Minibinder substitutions against a cyclophilin TM1367-like protein

The target is a cyclophilin TM1367-like domain-containing protein.

Target sequence: MGTLVLIFESVGEVEVELSGKNPKTVEAIIRATPFESRVNLWGDEIYFRTPVKVPQEVGEEVVELGAVAYWPPGDALCVFFGPTPVSRPGEIRPASPVNVIGRVKGDLERLRKVKQGERVRVEYRP

Starting binder: SFIEELRRAGRRAGTAEEVLEVLRELPRERLEHELSDEEIKEIRSLLQELVELRRREEEEAERRRRRRQ

In silico complex, binder last:
């Protein structure tokens, strides 16, 4: 399984180690690459719309630090680098259940420099 | 609009939990059309507002219990 790469204007390339948890979602995202979008911020979550339309697969209401997931209501990819506005203490909680597709490789702190509205490009590298 | 109706319902006592439940289930049962980027931002803003309202209500109830001691 290759690597999904998120390319942010502000910080450059962020690699995602893909997981096997939601294989239909992962396949759909890979097939849609490359694509571009615009960043939105919500607490310590980056999210952006994708051209992917798939339903909830193995939905999770709480995710691990560094999780990358697909959020069906907004057709969005989400990157979680800390709590969201709806998180309880000690947890990271998406707006509603998400299909986790992977985890950010390496240091998460540079994600804090990503800016609202900047461009992001998503690529798959086999 | 649907989002404005949910916002009004969520500010009434006893309905905030119900509105949060509807928003948590939104993708499966209410979306017959693609949400706009602005609608997504409104939904996430509403979720944040409702969670904060619930926290304030819990803090107020705790303060009342302490005064009875």
């Amino acid at each position: 399984m290759g690597t999904l790469v998120l390319i942010f204007e502000s910080v450059g390339e962020v690699e995602v180690e893909l997981s096997g948890k939601n294989p239909k979602t992962v396949e759909a995202i890979i097939r849609a690459t490359p694509f571009e979008s615009r960043v939105n911020l919500w607490g310590d979550e980056i999210y952006f719309r994708t051209p992917v339309k798939v339903p909830q697969e193995v939905g999770e209401e709480v995710v691990e630090l560094g999780a990358v997931a697909y959020w069906p209501p907004g057709d969005a990819l989400c990157v979680f680098f800390g709590p969201t506005p709806v998180s309880r203490p000690g947890e990271i909680r998406p707006a509603s259940p998400v299909n986790v597709i992977g985890r950010v490789k390496g240091d998460l702190e540079r994600l804090r420099k990503v800016k609202q509205g900047e461009r992001v490009r998503v690529e798959y590298r086999p | 609009s649907f989002i404005e109706e949910l916002r009004r319902a969520g500010r009434r006592a006893g309905t905030a939990e119900e509105v949060l439940e509807v928003l948590r289930e939104l993708p499966r049962e209410r979306l017959e059309h693609e949400l706009s980027d602005e609608e997504i931002k409104e939904i996430r803003s509403l979720l944040q507002e409702l969670v904060e309202l619930r926290r304030r209500e819990e803090e107020e109830a705790e303060r009342r219990r302490r005064r009875r001691q």

All structures and outcomes here are computed predictions, not measurements.

Round 1. R55A likely makes a poorer binder than its parent, the starting design. Neither arginine nor alanine holds a steady target contact from this position in binder helix 3, yet the variant docks differently. Local contacts do not explain the loss, and the parent stays.

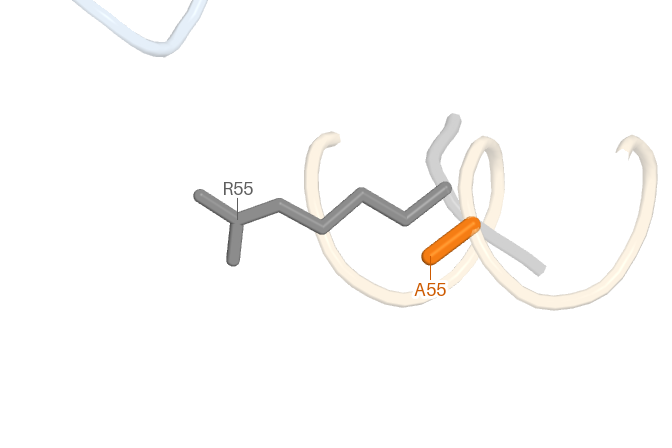
R55A, with the old binder laid onto the new pose; old side chains are gray, new ones orange and target residues blue, though none is near enough to draw here. Throughout, dashed lines are the polar contacts of just the one model drawn; the text follows the consensus of the predictions, so the two can differ.

Round 2. With K41P and R55W in helix 3, the target is predicted to be engaged better than by the parent. Trp55 packs against target Val86 and Ser87, where arginine had no steady partner, while position 41 only grazes the target before and after. Binder Leu20 also gains contact with target Val86, and binder Leu23 with target Ala95 and Ser96. The broad indole plausibly suits the Val86 loop, but this round cannot apportion credit. Both substitutions carry forward.

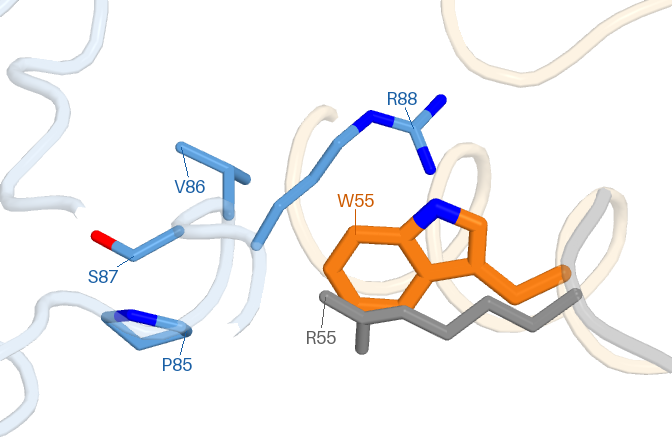
R55W beside target Pro85, Val86, Ser87 and Arg88.

Round 3. R44I looks like a large loss for predicted binding. Arg44, in helix 3, lies against target Trp42, Tyr47, Trp71 and Ala95, makes a backbone hydrogen bond to Trp42 and forms a salt bridge with Glu45. Isoleucine lacks both its reach and its charge, which may be why the variant cannot be placed reliably. Arg44 stays.

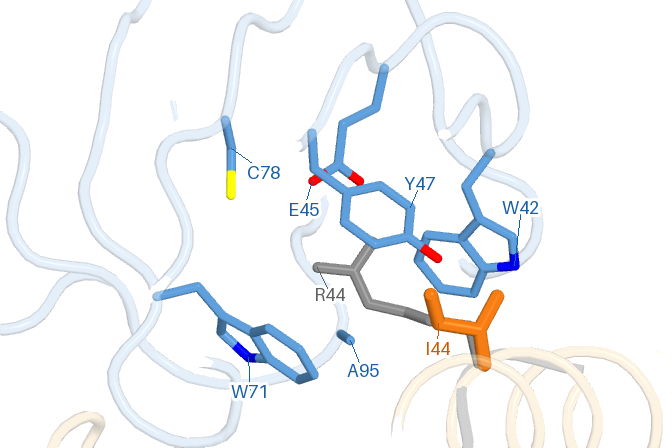
R44I laid onto the parent's pose, near target Trp42, Glu45, Tyr47 and Trp71.

Round 4. With W55L introduced, predicted affinity falls sharply. Leucine does not maintain the packing of Trp55 against target Val86 and Ser87, although binder Ile40 gains contact with target Arg49. Both designs carry Pro41, so the tryptophan matters in its own right, probably because its larger ring system reaches the target loop. Trp55 is kept.

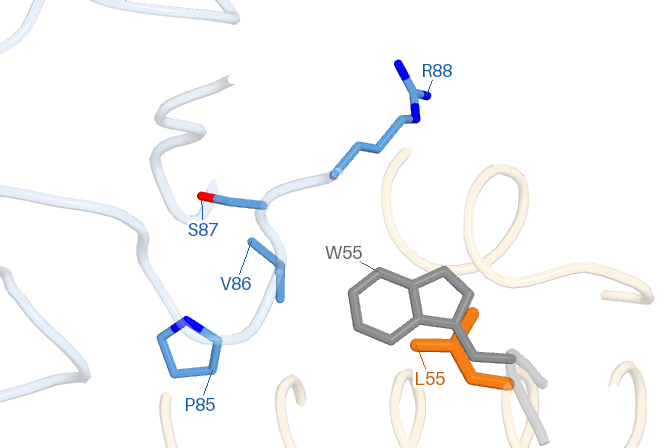
W55L beside target Pro85, Val86, Ser87 and Arg88.

Round 5. R44W likely gives a far poorer binder than the parent. No dependable binding arrangement emerges. Tryptophan might seem suited to the target aromatics around Arg44, but it cannot form the salt bridge with target Glu45, and its rigid bulk may fit badly. The substitution is dropped.

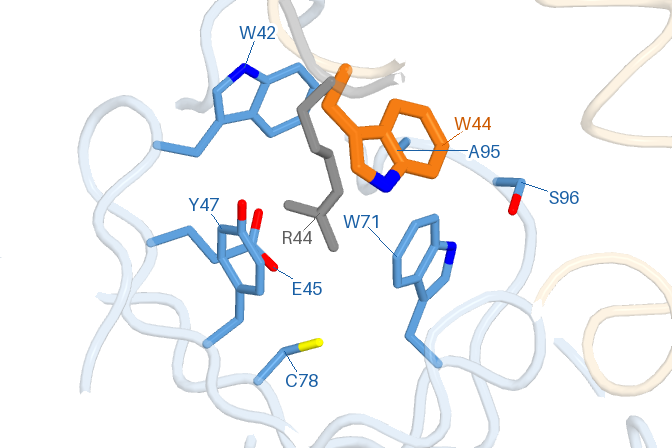
R44W laid onto the parent's pose, near target Trp42, Glu45, Tyr47 and Trp71.

Round 6. With E34D in the binder's loop, modelled engagement is much worse than the parent's. Both acids form a salt bridge with target Lys53 and sit near the like charge of target Asp75. However, the binder shifts, and its Arg28 loses a hydrogen bond to the backbone of target Pro72. The shorter side chain may hold the bridge only by displacing the binder. Glu34 stays.

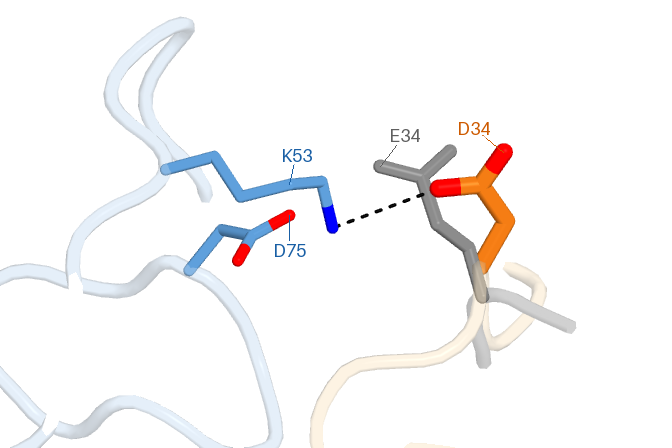
E34D with target Lys53 and Asp75.

Round 7. R44H reads as a large loss for predicted binding. As with isoleucine and tryptophan, the binder's placement becomes uncertain. Histidine is shorter than arginine and mostly neutral, so it probably cannot both span the target's aromatic patch and pair with its Glu45. The parent is unchanged.

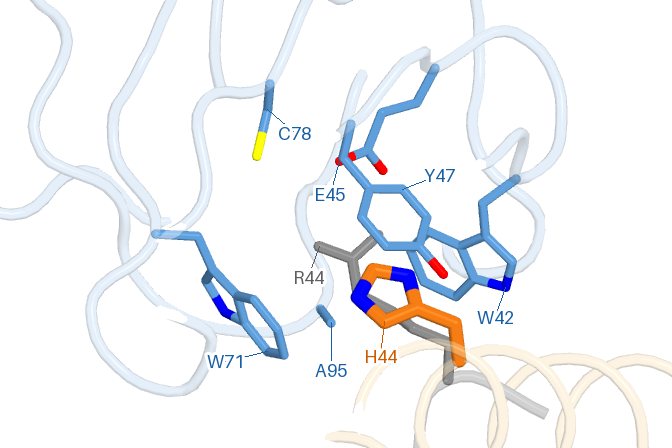
R44H near target Trp42, Glu45, Tyr47 and Trp71.

Round 8. With S36L and I40V introduced, expected affinity drops steeply. In the parent, loop residue Ser36 only brushes target Arg49, while Ile40 in helix 3 rests on target Tyr47 and Gly74. The variant has no trustworthy docking. Valine may pack less fully, or losing serine may unsettle the start of the helix, but the two effects cannot be separated. Neither substitution is kept.

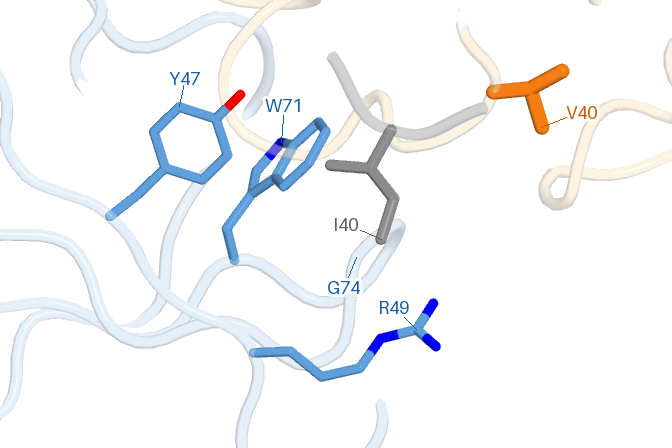
I40V laid onto the parent's pose, near target Tyr47, Arg49, Trp71 and Gly74.

Round 9. L47E likely makes a much weaker binder than the parent. Leu47, in helix 3, covers target Val86 and Ala95. With glutamate the binder docks differently, and the new side chain only skims target Asn40 and Tyr47. The cost of burying a charge against nonpolar residues is a reasonable explanation. Leu47 stays.

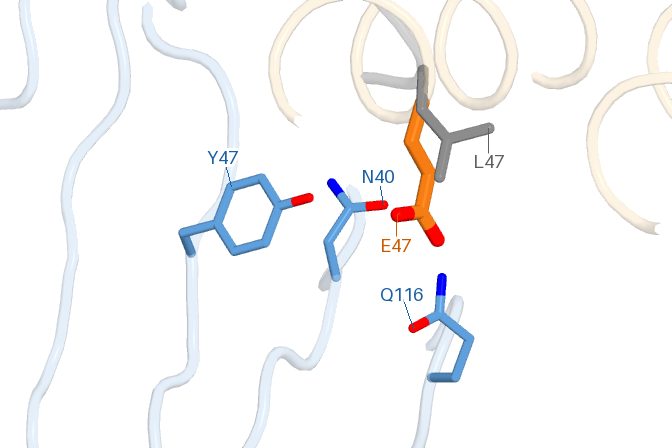
L47E, with the old binder laid onto the new pose, near target Asn40, Tyr47 and Gln116.

Round 10. With Q48E in place, the target is predicted to be engaged far worse. Gln48, in helix 3, hydrogen-bonds to target Trp42 and packs against target Pro85, whereas the variant finds no convincing placement. Glutamate has nearly the same shape, which points to its charge or the missing amide donor as the cause. The parent is retained.

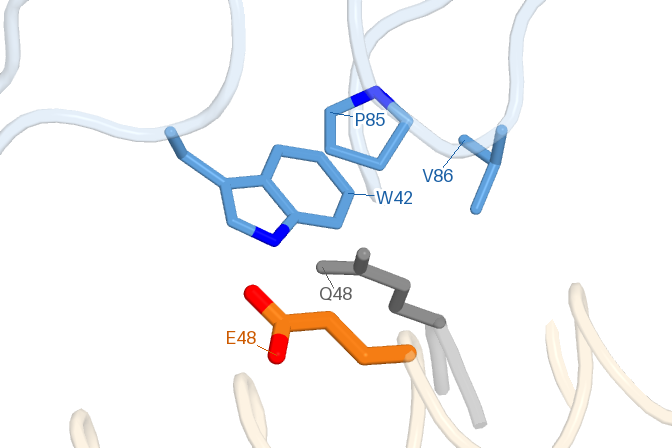
Q48E laid onto the parent's pose, near target Trp42, Pro85 and Val86.

Round 11. P27L comes out as a gain for predicted binding. Pro27, in helix 2, has no steady contact in the parent, while leucine packs against target Pro73. Binder His33 gains packing with target Lys53 and Pro72, plus a hydrogen bond to the latter's backbone. Binder Leu23, Arg24 and Arg28 lose their respective links to target Ser96, Glu61 and Pro72. Added nonpolar contact and a better-seated loop may outweigh those losses. This design becomes the parent.

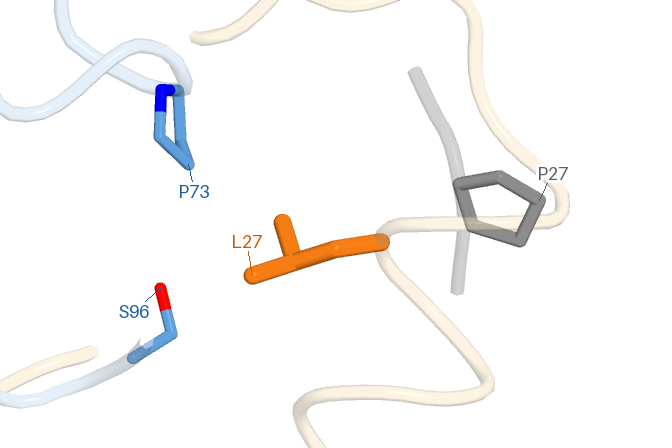
P27L with target Pro73 and Ser96.

Round 12. With R44F introduced, computed affinity falls. Phenylalanine keeps the packing against target Trp42, Tyr47 and Trp71 and adds Ala95, but loses the Glu45 salt bridge and the hydrogen bond to Trp42. Binder Leu20 and Leu23 also come off target Val86 and Ala95. Aromatic packing alone apparently cannot replace arginine's combination of packing and charge. Arg44 stays.

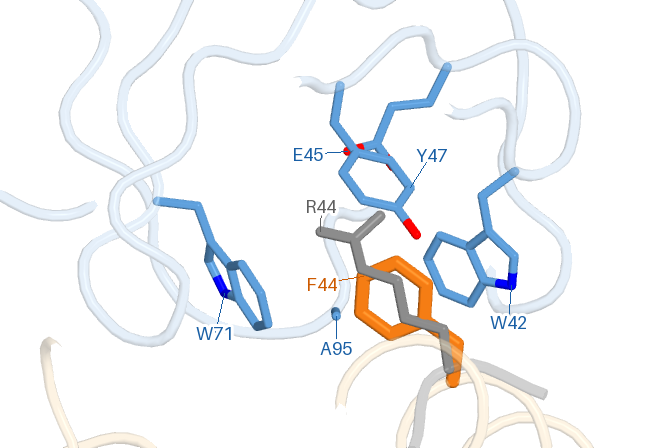
R44F among target Trp42, Glu45, Tyr47, Trp71 and Ala95.

Round 13. L47F with Q48L likely yields a far poorer binder than the parent. Phe47 still meets target Trp42 and Ala95 but loses Val86, and Leu48 gives up glutamine's contact with target Pro85. The binder shifts, and its Leu20, Leu23 and Arg24 lose packing. The larger ring may wedge the surfaces apart, though either substitution could be responsible. Both are dropped.

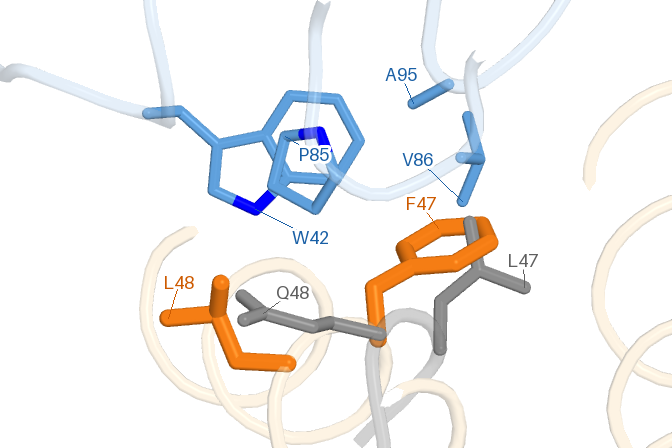
L47F and Q48L with target Trp42, Pro85, Val86 and Ala95.

Round 14. With H33Q in the binder's loop, predicted engagement is much worse. His33 packs against target Lys53, Val54, Pro72 and Asp75, and hydrogen-bonds to Asp75 and the Pro72 backbone. Glutamine holds none of these contacts, suggesting that the flat ring fits where a flexible amide does not. New packing by binder Leu31 and Arg44 does not compensate, and His33 is kept.

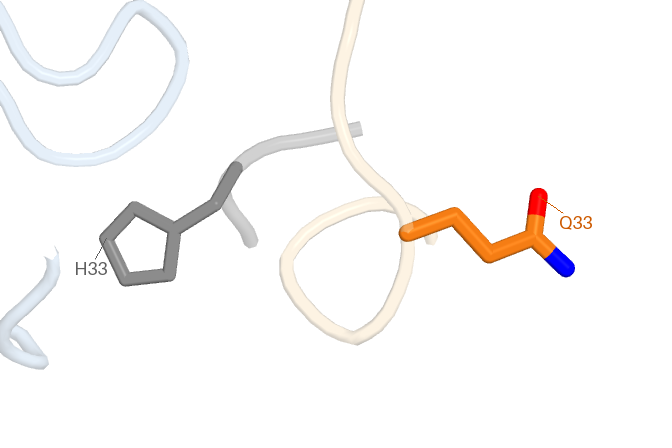
H33Q, with the old binder laid onto the new pose and no target residue near enough to draw.

Round 15. E17D amounts to a large loss for modelled binding. Glu17, in helix 2, hardly reaches target Arg88, whereas aspartate forms a salt bridge with it. Binder Arg24 also pairs with target Glu61, and binder Leu31 meets target Pro73. Binder His33, however, loses its hold on target Lys53 and Pro72. That may contribute, but the contacts do not readily explain so large a drop. Glu17 stays.

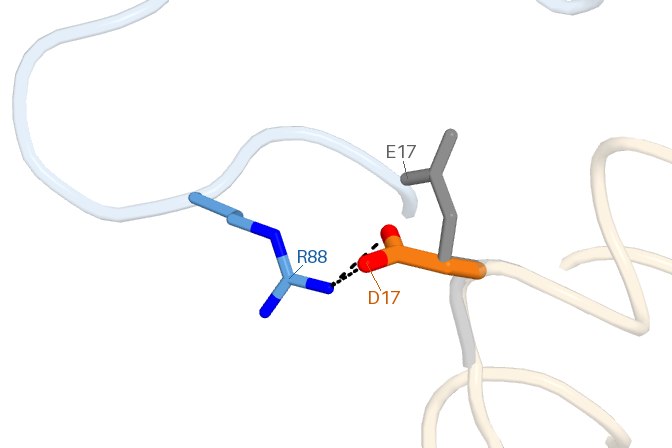
E17D with target Arg88.

Round 16. With L20F introduced, predicted affinity rises. Phe20, in helix 2, keeps leucine's packing against target Val86 and extends to target Arg93, plausibly because an aromatic face suits both a nonpolar side chain and a guanidinium group. Binder Arg24 regains its salt bridge with target Glu61, and binder Leu35 forms a backbone-to-backbone hydrogen bond with target Pro73. In exchange, binder Leu23 and His33 lose contacts, and binder Glu34 nears the like charge of target Asp75. L20F carries forward.

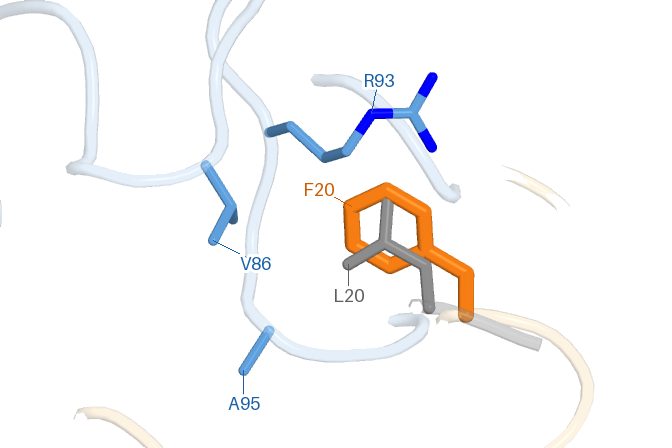
L20F with target Val86, Arg93 and Ala95.

Round 17. L23Y with R44F likely makes a much poorer binder than the parent. Leu23, in helix 2, lightly touches target Ala95 and Ser96, while tyrosine has no steady partner. Phe44 keeps target Tyr47 and Trp71 but trades Trp42, Ala95 and the Glu45 salt bridge for Arg49 and Gly74. The binder shifts, and its Leu35 loses the hydrogen bond to target Pro73. R44F was unfavorable alone in an earlier parent, so it probably contributes, while the share of L23Y is unknown. Neither is kept.

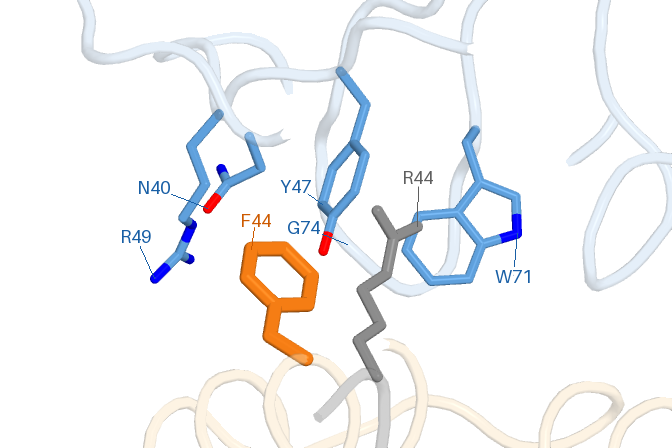
R44F, with the old binder laid onto the new pose, near target Tyr47, Arg49, Trp71 and Gly74.

The best design comes from round 16. It carries L20F, P27L, K41P and R55W, has a confidently modelled interface, and is predicted to bind far better than the starting design.

Final binder: SFIEELRRAGRRAGTAEEVFEVLRELLRERLEHELSDEEIPEIRSLLQELVELRWREEEEAERRRRRRQ

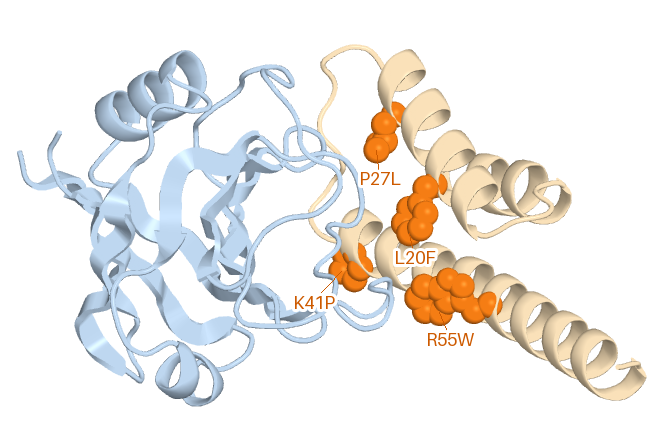
The final complex, with the target pale blue, the binder pale orange and the side chains changed from the start as orange spheres.

The predictions favor an interface built around binder helix 3. Position 44 wants arginine, which lies across the target's aromatic patch and pairs with its Glu45. Around it, the favored binder residues are aliphatic Ile40 against target Tyr47 and Trp71, aliphatic Leu47 and Val51 against target Val86, and neutral, polar Gln48 against target Pro85. Aromatics at binder positions 20 and 55 fare better than leucine, reaching both target Val86 and nearby arginines, while leucine at 27 covers target Pro73. Binder Arg24, Glu34, Asp37 and Glu58 complement the charges of target Glu61, Lys53, Arg49 and Arg88, respectively.

The predictions disfavor isoleucine, histidine or larger aromatics at binder position 44, glutamate at 47 or 48, and shortening Glu17 or Glu34 to aspartate. They also disfavor glutamine at 33, although His33 has no steady contact in the final complex.